Scientist: The target is an SRPBCC family protein, with this sequence: MPVTVTTRIAAAPEAVWDLVADITRMGQWSPETTRCRWLTEPPGPRVGARFTGANAHRGRRWRTVCTVVAADRGREFSFDVVGAGFLAVARWTYTFRPVDGGCEVTETYTDRRGPALKLFGIAALGITDRDAHNRRTMTETLARLRAAAQA

The starting minibinder is: DKDNVTLAEFKADFDDLMALLKKYIDYTEKYGDLNDTDIRDDYLMAKEIYNFFDALTVEQLYALFVKYN

Structure prediction before any mutation:
Amino acid sequence: MPVTVTTRIAAAPEAVWDLVADITRMGQWSPETTRCRWLTEPPGPRVGARFTGANAHRGRRWRTVCTVVAADRGREFSFDVVGAGFLAVARWTYTFRPVDGGCEVTETYTDRRGPALKLFGIAALGITDRDAHNRRTMTETLARLRAAAQA
Amino acid sequence: DKDNVTLAEFKADFDDLMALLKKYIDYTEKYGDLNDTDIRDDYLMAKEIYNFFDALTVEQLYALFVKYN
Repeated sequence: MPVTVTTRIAAAPEAVWDLVADITRMGQWSPETTRCRWLTEPPGPRVGARFTGANAHRGRRWRTVCTVVAADRGREFSFDVVGAGFLAVARWTYTFRPVDGGCEVTETYTDRRGPALKLFGIAALGITDRDAHNRRTMTETLARLRAAAQA
Repeated sequence: DKDNVTLAEFKADFDDLMALLKKYIDYTEKYGDLNDTDIRDDYLMAKEIYNFFDALTVEQLYALFVKYN
């Protein structure tokens, strides 16, 4: 089941999109991702481009590789995530809708793990309420993004 | 929420995951450049996943899966 969080940002949809799509800044908004870099040359947010992420939570670190699957400026930015080089983990999707005075940004997490890998995630991270955990981290991400976009 | 996963389905997914992890771990131990941070991080995560699952029976793992699904 996807997890979805929405917030309103007083900035143009394209401006917020540009912040999200610059994955080298992801560590500024994500509570789990510490830094990202493009793997594909030339670097930049386009369908098929790949980037790597360094992630941390409660003293545990892991690497992800991500592939951009949508890069529609001002409307959508989305990517698929693998862990340990090959294990399907998630799809992240950001959508942007113009509203009076700014942009409505929706962040969606879709779990792509098989049952065994889901169990490992619970055991390794100690998260017994995955939806509540995801909503907290996603809400924090959008709050930090809003602060950056409105600064 | 759509996860009426049977023991047989869980076991099939578990067996596939374990086989892939074993193959990856064995290959990386033999040929991988563990001074490369990306390779080392992927390798250590794969070993952690493998060792977690190897410590329990598939029935014990399935019971945990049903509890926390």

Colleague: However plausible they look, the structures and binding effects here are predictions rather than measurements.

Scientist: What does D1G+E48Q do to the binder?

Colleague: Predicted binding is about the same, so the starting design remains our reference, the best so far, on which each candidate is built. In binder helix 2, Q48 still lies against target F120 but loses the salt bridge to target R60, suggesting that this charge pair is dispensable. Binder residue 1 loses only a glancing touch with target M1.

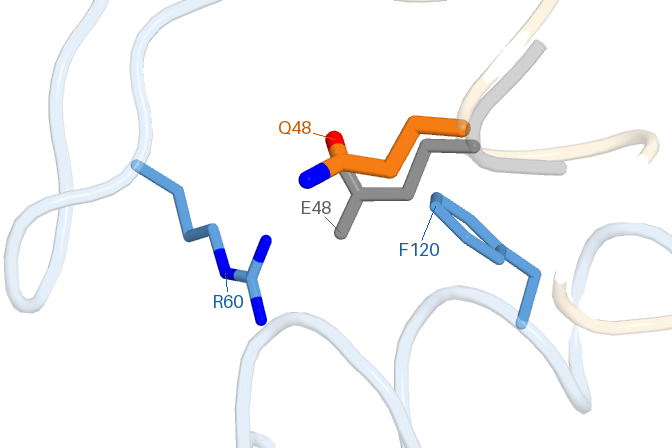
E48Q beside target R60 and F120, with the old side chain gray, the new one orange and target residues blue. These views use one predicted model apiece and draw its polar contacts as dashes; the text follows the consensus of the predictions, so the two can differ.

Scientist: What about D13A, in helix 1?

Colleague: The modelled interaction gets much weaker. Binder D13 rests on target G114 and P115 and hydrogen-bonds to the backbone of A116, where a target helix begins. Alanine keeps only the P115 contact. A carboxylate suits the exposed backbone NH groups at a helix start, which probably explains the cost. A new salt bridge from binder D41 to target R61 does not compensate.

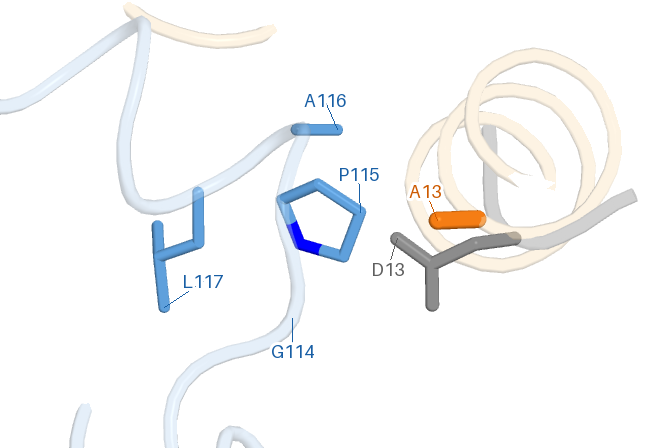
D13A with target G114, P115, A116 and L117.

Scientist: How does D41E fare, in helix 2?

Colleague: It is predicted to bind better and becomes the reference. Both side chains only graze target R63, so the contacts don't explain the gain. Glutamate may carry its negative charge closer to this arginine-rich part of the target.

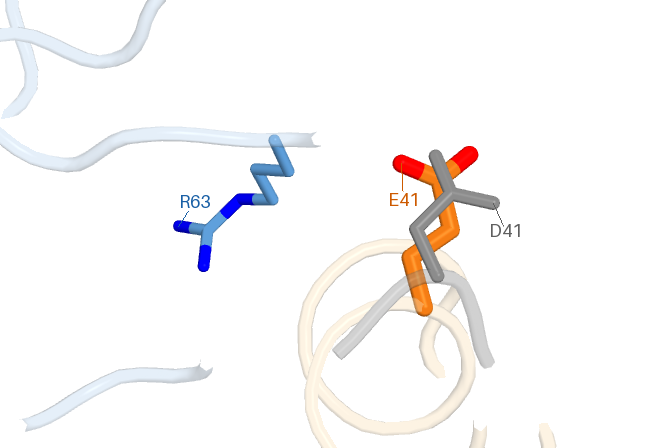
D41E beside target R63.

Scientist: And D38W, in the same helix?

Colleague: That candidate is a far poorer predicted binder. Binder D38 forms salt bridges with target R37 and R63. Tryptophan lies against target T52 and R63 but cannot pair with either charge. Although binder E41 picks up a bridge to target R61, the site appears to need an acid at position 38.

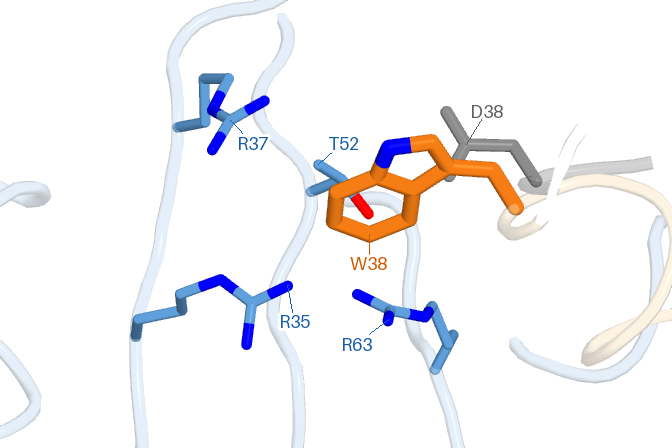
D38W among target R35, R37, T52 and R63.

Scientist: What happens with L20M+F53Y?

Colleague: It is far inferior by the score. In helix 1, methionine meets target F86 as leucine does. In helix 2, tyrosine keeps the ring's contacts with target A116 and F120 and adds hydrogen bonds to their backbone. Burying a hydroxyl in this nonpolar patch might cost more than those bonds return, but neither mutation is tested alone.

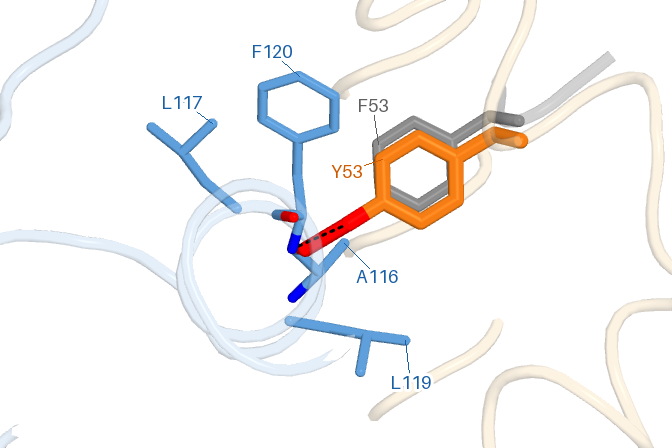
F53Y with target A116, L117, L119 and F120.

Scientist: What about Y24W+L61P?

Colleague: The pair is predicted to bind worse. Tryptophan in helix 1 preserves the contact with target F86, while proline in helix 3 nearly loses leucine's contact with target L119. Binder D38 also loses its salt bridges. Proline tends to disrupt helices, making it a suspect, though the larger ring could contribute.

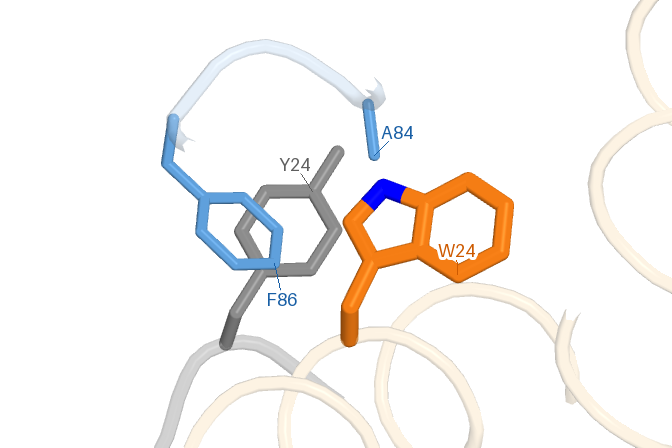
Y24W beside target A84 and F86.

Scientist: And L61E?

Colleague: Here the modelled interaction is far weaker. Glutamate hardly reaches target L119 and the binder shifts position, separating binder L17 from target L87 and breaking the bridge from binder D38 to target R37. A charge is probably a poor replacement in a leucine-to-leucine contact, and the new contacts along helix 1 don't make up for it.

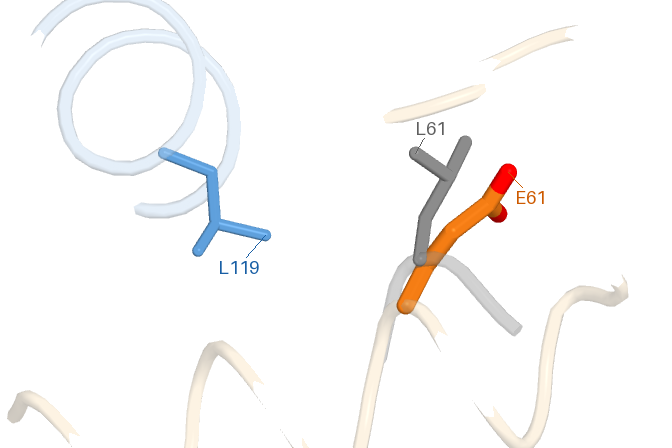
L61E beside target L119.

Scientist: How does E41Q+I49L compare, with both in helix 2?

Colleague: It is a poorer predicted binder. Binder residue 41 trades a faint contact with target R63 for one with R61, and residue 49 stays against target F120. Elsewhere, binder F65 leaves target L119. Either the lost charge or leucine's different branching could be responsible.

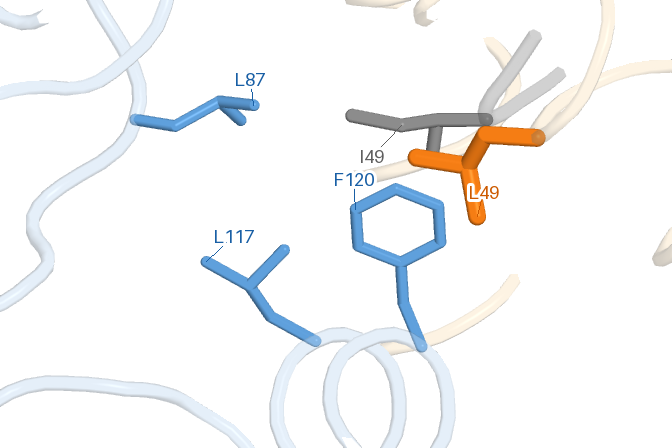
I49L with target L87, L117 and F120.

Scientist: What does L17V do, in helix 1?

Colleague: It is predicted to bind much worse. Binder L17 spans target L87 and A116, whereas valine only brushes A116. Both side chains are hydrophobic, so reach seems to matter, and valine's lower preference for helices may add to the penalty.

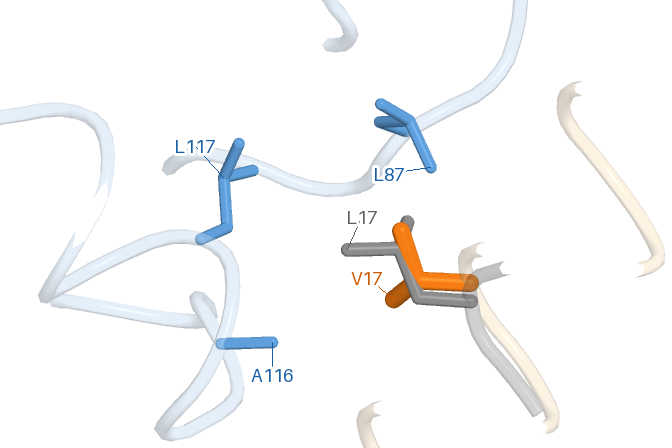
L17V with target L87, A116 and L117.

Scientist: And F52W, in helix 2?

Colleague: By the score it is about level, and the reference stays. Either ring covers target L119, F120 and A123. Binder L21 and D42 gain contacts with target F86 and G85 respectively, while binder M45 loses target F120. The patch seems to accept a larger aromatic without rewarding it.

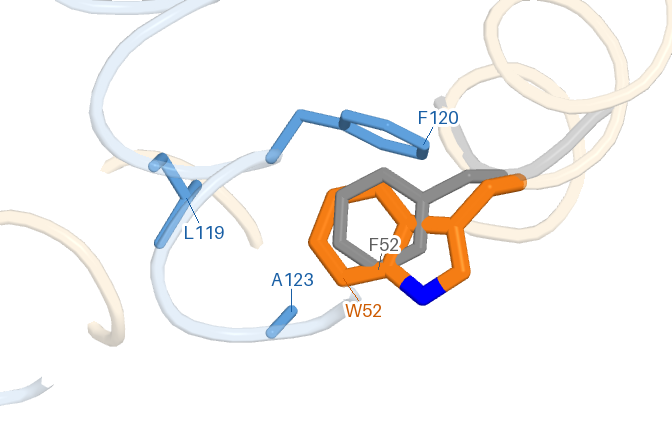
F52W with target L119, F120 and A123.

Scientist: What comes of D1S+L20R?

Colleague: The modelled interaction gets stronger, so both mutations join D41E in the reference. Binder residue 1 has no lasting target contact in either form. Arginine at 20 lies against target F86 as leucine does, and binder L21 now meets that ring too. Arginine can offer an aromatic ring both a long carbon chain and a positive charge, but the gain can't be assigned to either mutation alone.

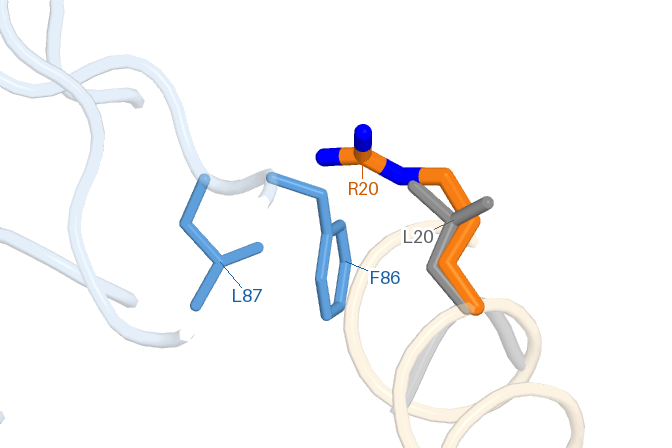
L20R beside target F86 and L87.

Scientist: How about D13I?

Colleague: It makes a much poorer predicted binder. Isoleucine holds no stable contact with the target, giving up G114, P115 and the hydrogen bond to the A116 backbone. Binder D42 also loses its bridge to target R63. Together with D13A, this suggests that nonpolar side chains, small or bulky, cannot replace aspartate's hydrogen bonding.

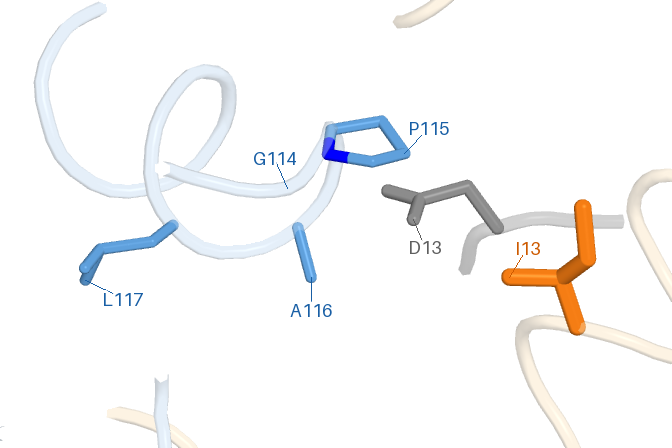
D13I with target G114, P115, A116 and L117.

Scientist: And D38E?

Colleague: Predicted binding is essentially unchanged, and the reference keeps D38. Glutamate retains the salt bridges to target R37 and R63 and still rests against R63. Set beside D38W, this implies that charge matters more here than exact length.

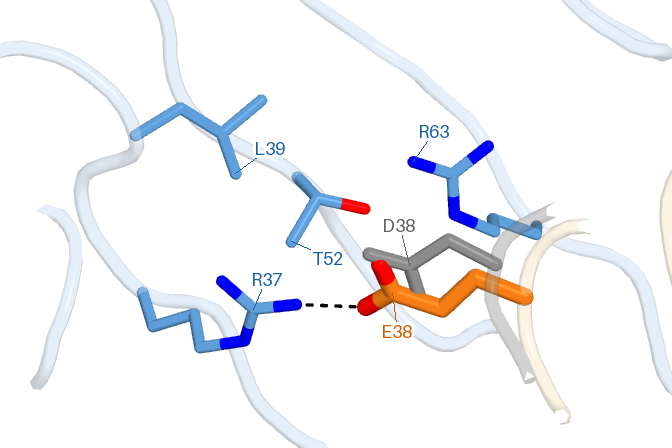
D38E among target R37, L39, T52 and R63.

Scientist: What does L21D do, in helix 1?

Colleague: That candidate is inferior by the score. Leucine's contact with target F86 gives way to a marginal one with G85, and binder D38 loses its bridge to target R37, although other helix 1 residues gain contacts. A carboxylate is probably ill suited to the edge of this nonpolar patch, and aspartate may also unsettle the helix.

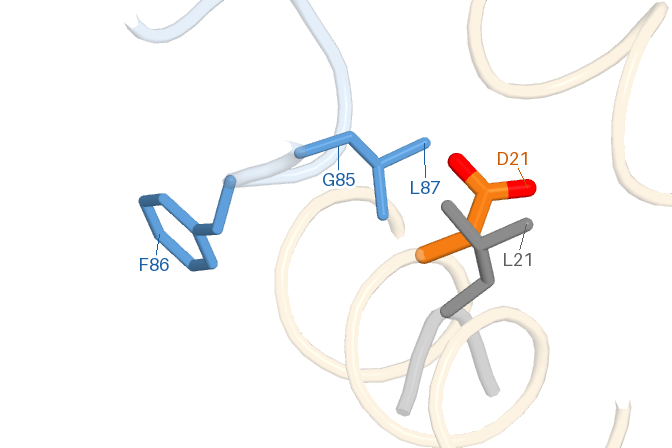
L21D with target G85, F86 and L87.

Scientist: What about E48N+L61Q?

Colleague: It is predicted to bind far worse, and its placement on the target is too uncertain to read new contacts. In the reference, binder E48 meets target R60 and F120, and binder L61 meets target L119. The earlier tolerance of E48Q and the cost of L61E point toward position 61, but the shorter asparagine at 48 could matter too.

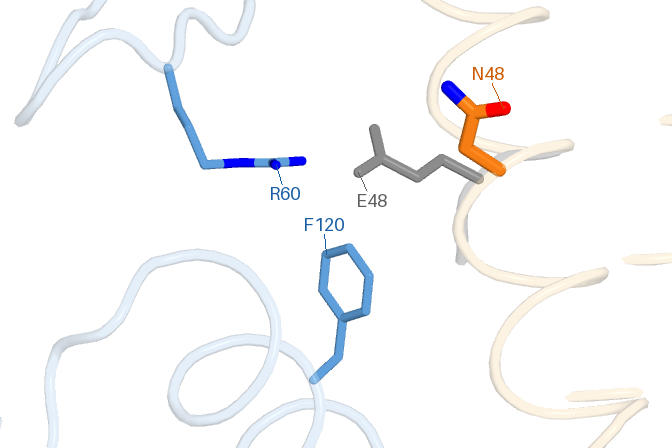
E48N, laid onto the reference's pose, beside target R60 and F120.

Scientist: How does Y24A fare?

Colleague: It is superior by the score and becomes the reference. Alanine touches target F86 just as tyrosine does, while binder L21 loses its contact with that ring, so the contacts offer no clear explanation. Alanine may stabilize helix 1 or ease crowding around target F86.

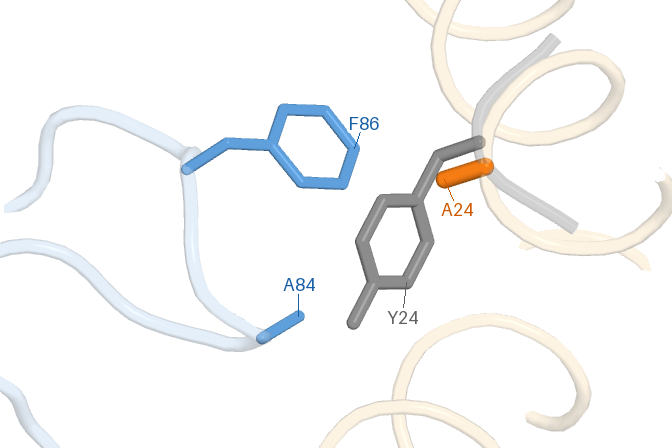
Y24A beside target A84 and F86.

Scientist: Which design is best overall?

Colleague: The one carrying D1S+L20R+Y24A+D41E. It is predicted to bind far better than the start, and its interface is modelled with confidence. Its sequence is: SKDNVTLAEFKADFDDLMARLKKAIDYTEKYGDLNDTDIREDYLMAKEIYNFFDALTVEQLYALFVKYN

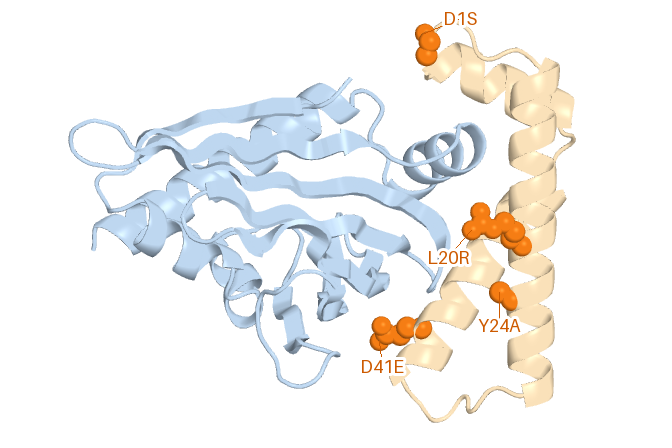
The whole final complex, with the target pale blue, the binder pale orange and side chains that differ from the start as orange spheres.

Scientist: So what does this target want from a binder?

Colleague: The predictions favor a hydrophobic face with well-placed acids. The clearest preferences are binder D13 for the backbone of target A116, an aspartate or glutamate at 38 for target R37 and R63, and leucines at 17 and 61 to reach target L87, A116 and L119. Binder I49, F52 and F53 cover target F120, with tryptophan tolerated at 52.

They also favor glutamate over aspartate at binder position 41 and, near target F86, alanine over tyrosine at 24. Arginine at 20 is favored in combination with D1S, while the charge at 48 appears optional. They argue against nonpolar replacements at 13, tryptophan at 38, a shorter side chain at 17 and acids at 21 or 61. Proline or glutamine at 61 and tyrosine at 53 also look risky, though that evidence comes only from paired mutations.